A minibinder against an ACT domain-containing protein from Persicobacter

The target was an ACT domain-containing protein from Persicobacter, with this sequence: MEKQFWITLFTDEGDNTLKSITDTFLSQEINIQQMSAKESLIPSLMQYDILVNLNPSAIKALQKGLSKLNTVHKALSYEPKEKSSSNTREKIKVALKAVVRKKQMIPMLSAS

The starting minibinder had this sequence: QKYRKGGLVEFERLPDGKIEVEIEFYKQPESSDRPEDRIIFAVVIEIVDTLEEAVEFVNRKKRKYLN

Backbone model:
Amino acid sequence: MEKQFWITLFTDEGDNTLKSITDTFLSQEINIQQMSAKESLIPSLMQYDILVNLNPSAIKALQKGLSKLNTVHKALSYEPKEKSSSNTREKIKVALKAVVRKKQMIPMLSAS
Amino acid sequence: QKYRKGGLVEFERLPDGKIEVEIEFYKQPESSDRPEDRIIFAVVIEIVDTLEEAVEFVNRKKRKYLN
């Protein structure tokens, strides 16, 4: 029993990123129904929005697998009815801010 | 005026199982973050048979238009 989910990814820009993402879906035999890839609000970060059909029990494993890709900084998943909700918009904003802060951090000598 | 180039990439799986790929290539003034200041300079659309072909098409067009 498959359902539709949206997945949002924040990634580095690069030729291999799109291939790595799509290879992950292919290796798990998950069909991509729609995808968009664009610059996020921060020009050095890409935003992927991907519509997939899969068994609900598999969404968290897919999300975790995508998050482990070298160029993927964050993965979020949500149902289509939640795409425009204020809760989903806030989750996306929080995720983007976290990625931006992480990329802008300079290693501290006292923390090494 | 300095510009940065970018692309909006969309895939859509069609009823027959093929994939429609569309890319809008744009330039945007480096002084602005407003989407309405983007200038679209190319749009490419292709229907391919597989996801692998779609990825190859995107990468080929990015090399052509974003150099």

All structures and effects described here were computed, and none was measured.

The first variant carried F11Y, which added a hydroxyl to a ring in the binder's first strand. The starting design, the current lead at this stage, could not be placed reliably on the target, so none of its residues had assignable contacts. Under F11Y, the interface was predicted to become weaker. The variant had no dependable placement either, leaving no contacts to explain the drop.

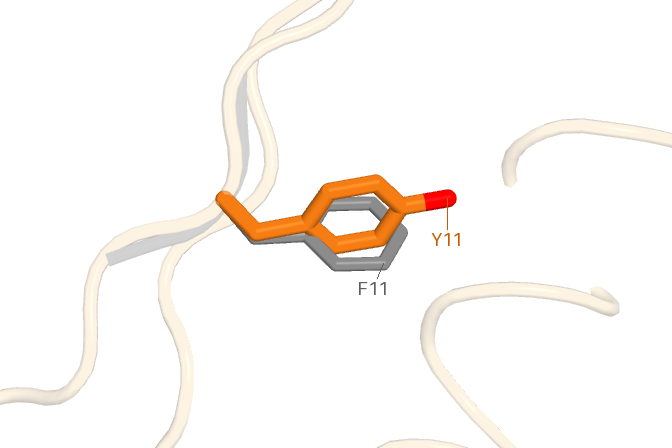
F11Y is shown with the old side chain in gray and the new one in orange, and no target residue, which would be blue, is near enough to draw. Only one of the repeated predictions is pictured each time, with dashes for its possible hydrogen bonds; only those that persist from model to model count as bonds in the text.

The next variant paired F11L, a smaller hydrophobe in the first strand, with L51S, a small polar residue in the helix. Neither old residue had a known partner. Applied to the current lead, the pair disfavored predicted binding. The binding mode stayed unresolved, and the loss could not be pinned on either mutation.

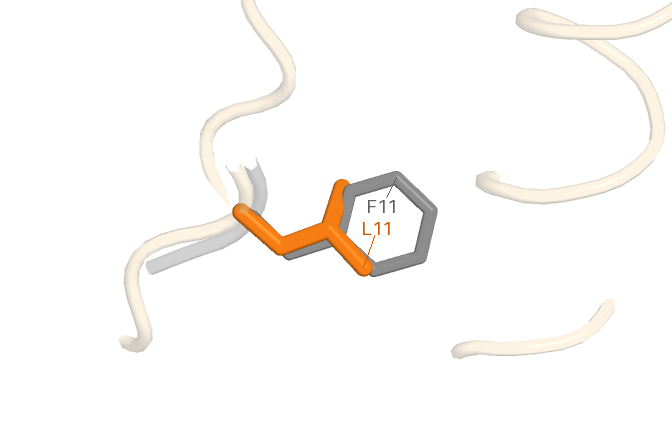
F11L is shown with no target residue close enough to be drawn.

R4V replaced a long, positively charged side chain, also without known partners, with a short branched one early in the first strand. In the prediction, it seemed unfavorable to binding. Valine often suits a strand, but no trustworthy complex emerged to show why it fared worse here.

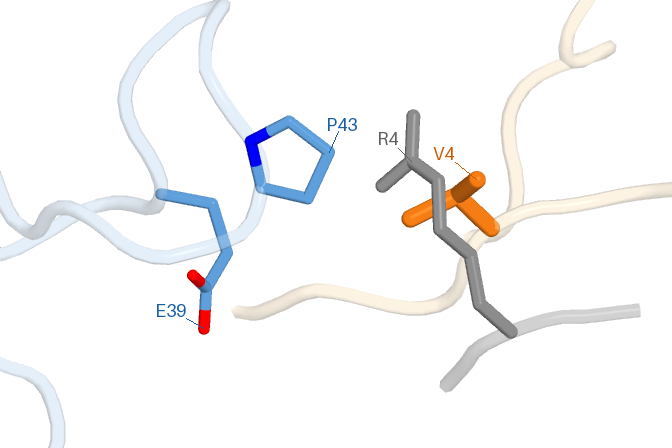
R4V is shown with target E39 and P43.

L51T and E52M were then examined, making one helix position more polar and its neighbor more hydrophobic. The old contacts were again undefined. Computed binding was diminished. The binder's position remained uncertain, so the structure offered no reason.

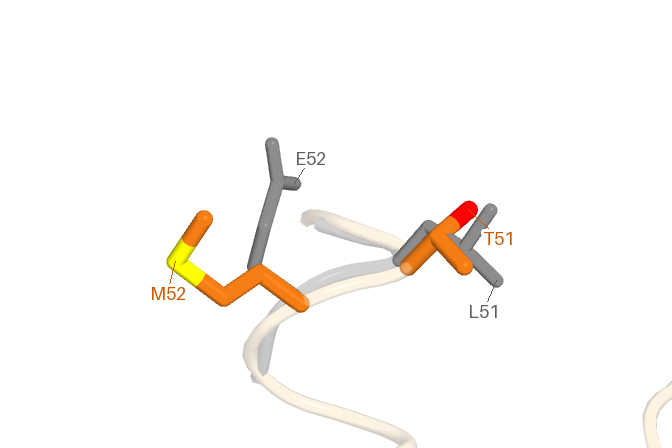
L51T and E52M are shown with no target residue in range.

R13Y and R63K changed two arginines with no established contacts, one in the first strand and one late in the helix. With both in place, binding was expected to be weaker than for the current lead. There was still no credible interface in which to separate their effects.

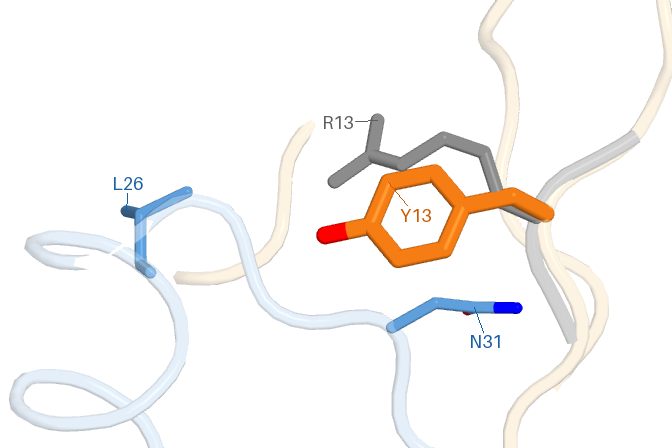
R13Y is shown with target L26 and N31.

V55M and V58I enlarged two helix valines whose partners were likewise unknown. The prediction was that this was likely a poorer binder than the current lead. The extra hydrophobic bulk did not settle the binder onto the target, and the cause of the drop was unclear.

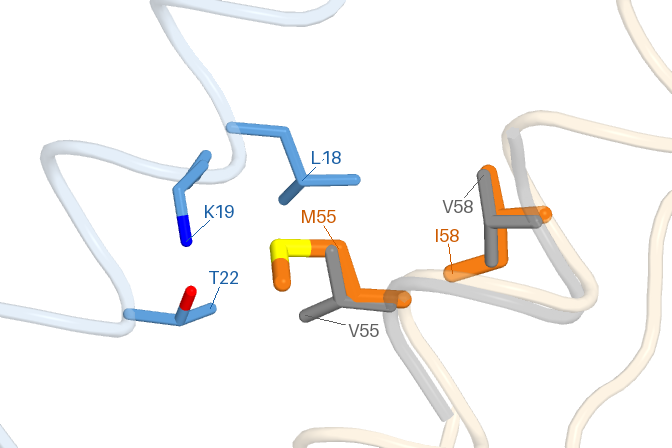
V55M and V58I are shown with target L18, K19 and T22.

V9I added a carbon to a side chain in the first strand, and N59H put an imidazole in place of an amide in the helix. Neither old residue had defined contacts. Under these mutations, the predicted interface became far stronger, and the variant became the current lead. The binder now took up a well-defined position. Its I9 lay against target A37, and their backbones were hydrogen bonded as in paired β-strands. Its H59 rested on target D15 and hydrogen bonded to that residue's backbone. The pair may have secured the strand and the helix at once, though neither mutation could be credited alone.

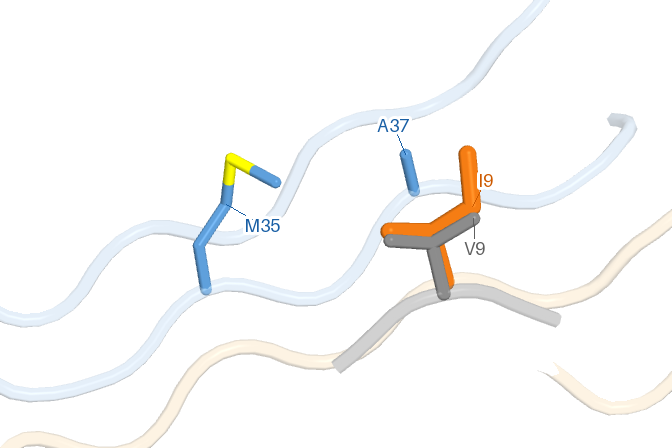
V9I is shown with target M35 and A37.

R4Q and E10P came next, both in the first strand. Binder R4 had formed a salt bridge with target E39 and touched P43, while binder E10 had lain against target S36. Applied to the current lead, the pair strongly disfavored predicted binding. The binder could no longer be placed with confidence. Glutamine gave up the charge needed for the salt bridge, but I would suspect the proline more. It lacks a backbone NH and fits poorly within a β-strand, so it could have distorted the segment that paired with the target.

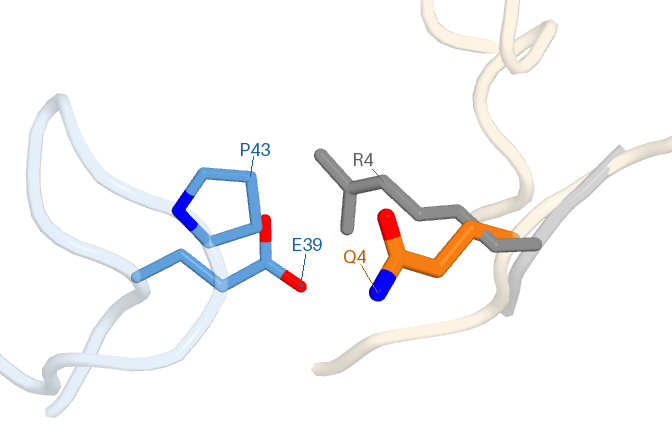
R4Q is shown with target E39 and P43.

E10L changed the same glutamate beside target S36, this time on its own. It appeared favorable to computed binding and was carried forward in the current lead. Binder L10 lay against S36 just as the glutamate had, so no new partner explained the gain. An uncharged side chain may simply have been easier to accommodate there, since partly shielding a carboxylate from water is costly.

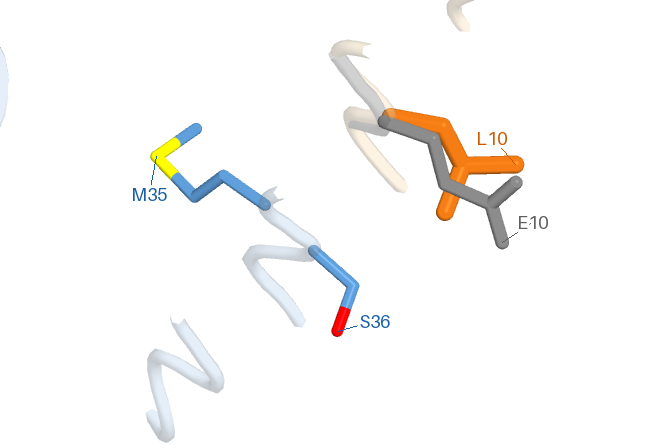
E10L is shown with target M35 and S36.

F11Y was then examined again, now with E52Q in the helix. Binder F11 had contacted target M35 through both packing and a backbone hydrogen bond, and binder E52 had leaned on target L26. Predicted binding was greatly diminished. Y11 kept the backbone bond and touched target I32 and Q34 as well as M35, whereas Q52 only grazed L26. A wider set of neighbors did not make a better interface. The hydroxyl may have been poorly accommodated among largely nonpolar groups, but the loosened helix contact could also have mattered.

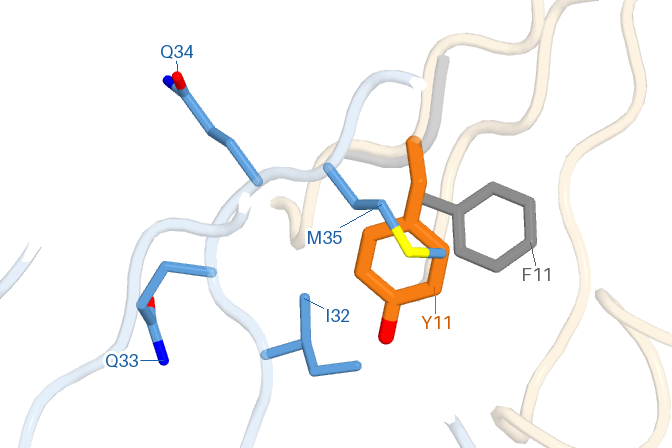
F11Y is shown with target I32, Q33, Q34 and M35.

R4K and I9F altered the binder's salt bridge partner for target E39 and the isoleucine paired with target A37. With these in place, modelled binding was far weaker than for the current lead. K4 held no consistent contact. F9 kept its backbone bond and packing with A37 and reached target L18 and Y48, and binder F11 also met L18. Elsewhere, binder R38 lost its salt bridge to E39 and binder L51 lost touch with target I32. The larger ring plausibly shifted the binder on its site, although the lysine's share was not isolated.

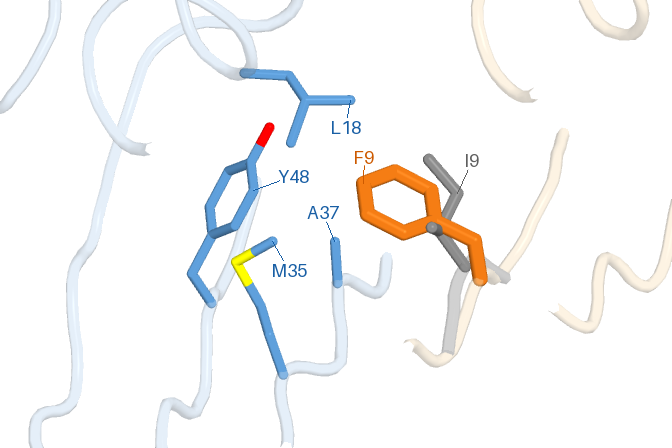
I9F is shown with target L18, M35, A37 and Y48.

I9V and H59N restored the starting residues at the positions contacting target A37 and D15. By prediction, this was likely a much poorer binder than the current lead. V9 kept the backbone bond to A37 but no longer nestled against it. N59 lost the hydrogen bond and scarcely reached D15, and the salt bridge from binder K62 to D15 disappeared too. This supported the value of the I9 and H59 pair, probably because the smaller residues filled the interface less well, but again did not separate them.

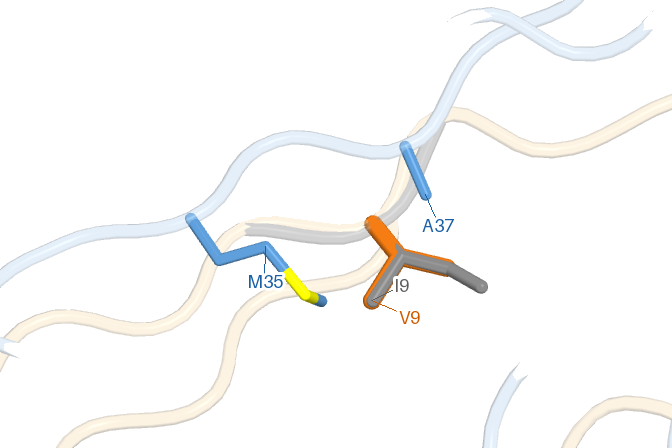
I9V is shown with target M35 and A37.

R4Q returned alongside H59I, changing the arginine that bridged to target E39 and the histidine bonded to the backbone of target D15. Under this pair, the predicted interface became neither appreciably stronger nor weaker, and the current lead was kept. Q4 hardly met E39, and binder Y26 and R38 lost their polar links to it. I59 lay against target D15 and K19, while binder V55 lost contact with K19. Hydrophobic packing at position 59 may have made up for the missing polar interactions. Since R4Q was tolerated here, proline looked all the more likely to have caused the earlier loss with E10P.

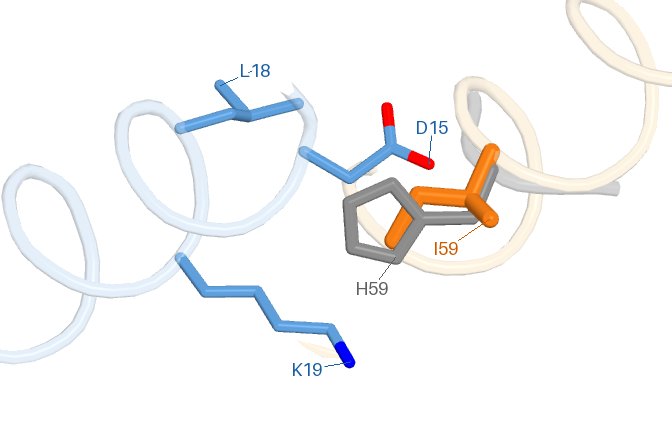
H59I is shown with target D15, L18 and K19.

L51I moved the branch point of a helix side chain that had sat against target T22, L26 and I32. Applied to the current lead, it was about neutral for predicted binding and was not adopted. I51 retained T22 and L26 but lost I32, while binder F11 gained contact with target L18. This largely hydrophobic patch apparently accepted either isomer, with small adjustments in packing.

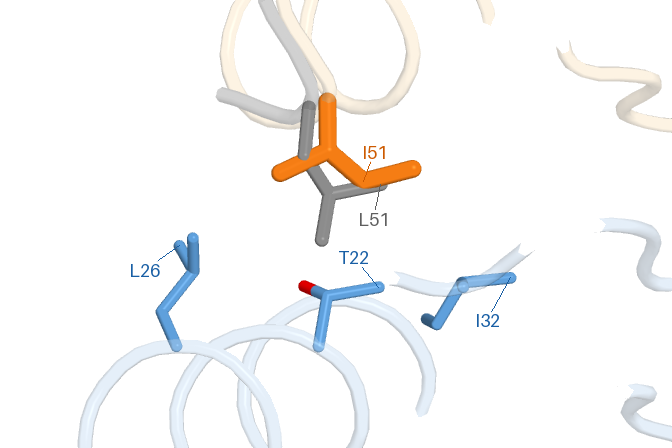
L51I is shown with target T22, L26 and I32.

R13F was combined with L51M. Binder R13 had lain along target N31 and Q33, hydrogen bonded to the backbone of I32, and paired backbone to backbone with Q33. Binder L51 had touched target T22, L26 and I32. In the prediction, the combination seemed highly unfavorable to binding. The binder lost its well-defined placement. A phenyl ring cannot donate hydrogen bonds as arginine does, which may have loosened this end of the strand pairing, though the flexible methionine could have contributed.

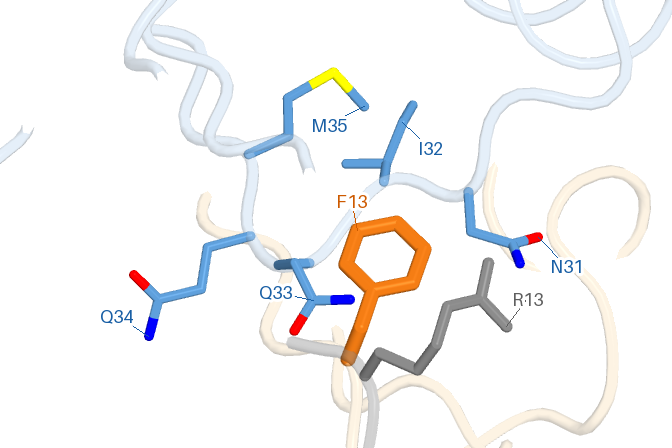
R13F is shown with target N31, I32, Q33, Q34 and M35.

L8I and E12L were examined together in the first strand. Binder L8 had rested on target K38, and binder E12 had only brushed target Q33 and Q34. Computed binding was enhanced, and this variant became the current lead. I8 kept the contact with K38, and L12 now settled against Q34. Leucine may have covered the nonpolar part of that glutamine better, while β-branched isoleucine may have steadied the strand. Their separate contributions were unknown.

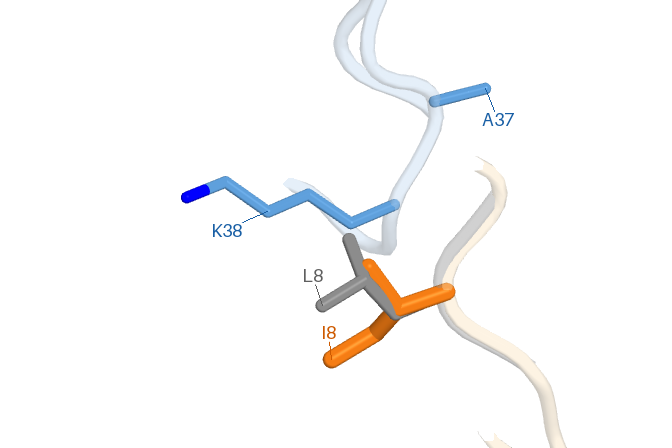
L8I is shown with target A37 and K38.

Y26W and K61M changed a tyrosine in the binder's second strand that hydrogen bonded to target E39, and a helix lysine with no persistent target contact. With both in place, expected binding was about the same as for the current lead, which was retained. W26 lay against E39 without the hydrogen bond, and M61 also stayed clear of the target. The broader ring may have compensated for the bond, or the bond may have contributed little.

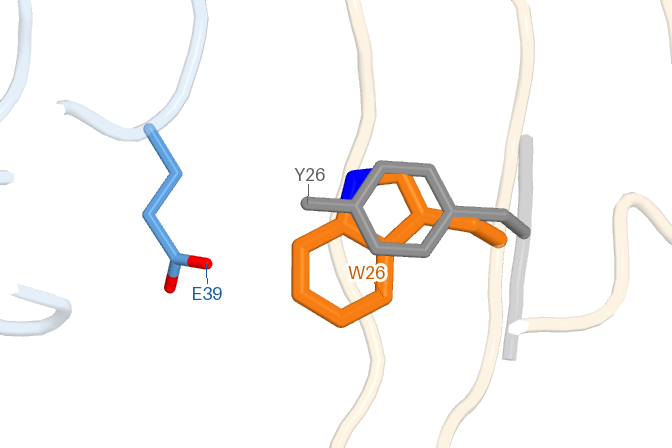
Y26W is shown with target E39.

L10H put a polar ring in place of the binder leucine lying against target S36. The variant was predicted to be roughly on par with the current lead and was not carried forward. H10 made only glancing contact with target M35 and S36. Close packing here therefore seemed dispensable, and since histidine is mostly uncharged, the earlier benefit of E10L may have come chiefly from removing the negative charge.

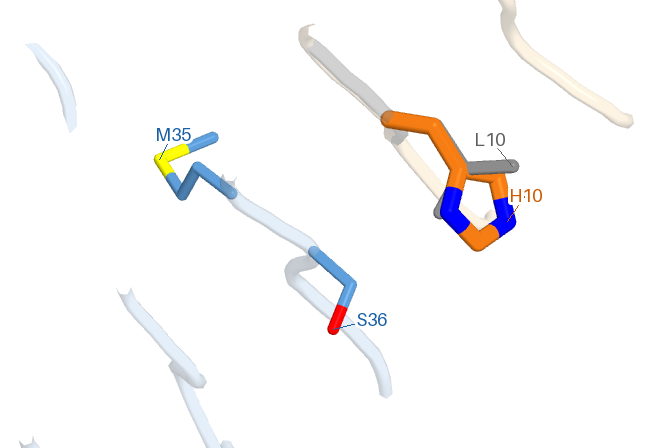
L10H is shown with target M35 and S36.

The best design overall carried L8I, V9I, E10L, E12L and N59H. It had a confidently modelled interface and was predicted to bind far better than the start. Its sequence was: QKYRKGGIILFLRLPDGKIEVEIEFYKQPESSDRPEDRIIFAVVIEIVDTLEEAVEFVHRKKRKYLN

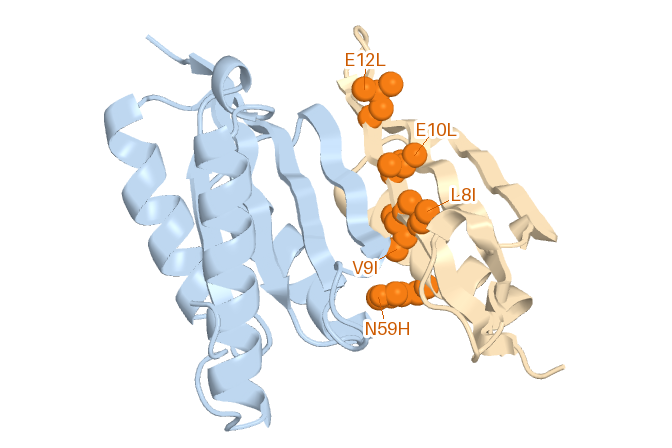
The final complex is shown with the target in pale blue, the binder in pale orange and the side chains that differ from the start as orange spheres.

The predictions favored a binder that paired its first strand with the target's, through backbone bonds from binder I9, F11 and R13 to target A37, M35 and Q33, respectively. The preferred side chains were isoleucine at 9, phenylalanine at 11 and arginine at 13. Between and beside them, uncharged residues did well: isoleucine at 8 against target K38, leucine or histidine at 10 near S36, and leucine at 12 against Q34.

On the binder's helix, the predictions favored leucine or isoleucine at 51 against target T22 and L26. The best design also placed E52 against target L26, V55 and V58 against L18, and K62 in a salt bridge with D15. Position 59, beside D15, took histidine or, in one paired variant, isoleucine. The polar links from binder R4, Y26 and R38 to target E39 appeared more negotiable.

Glutamate at binder position 10 was disfavored. So were variants with proline at 10, phenylalanine at 9, tyrosine at 11, an aromatic ring at 13, or valine at 9 with asparagine at 59, although most of that evidence came from paired mutations.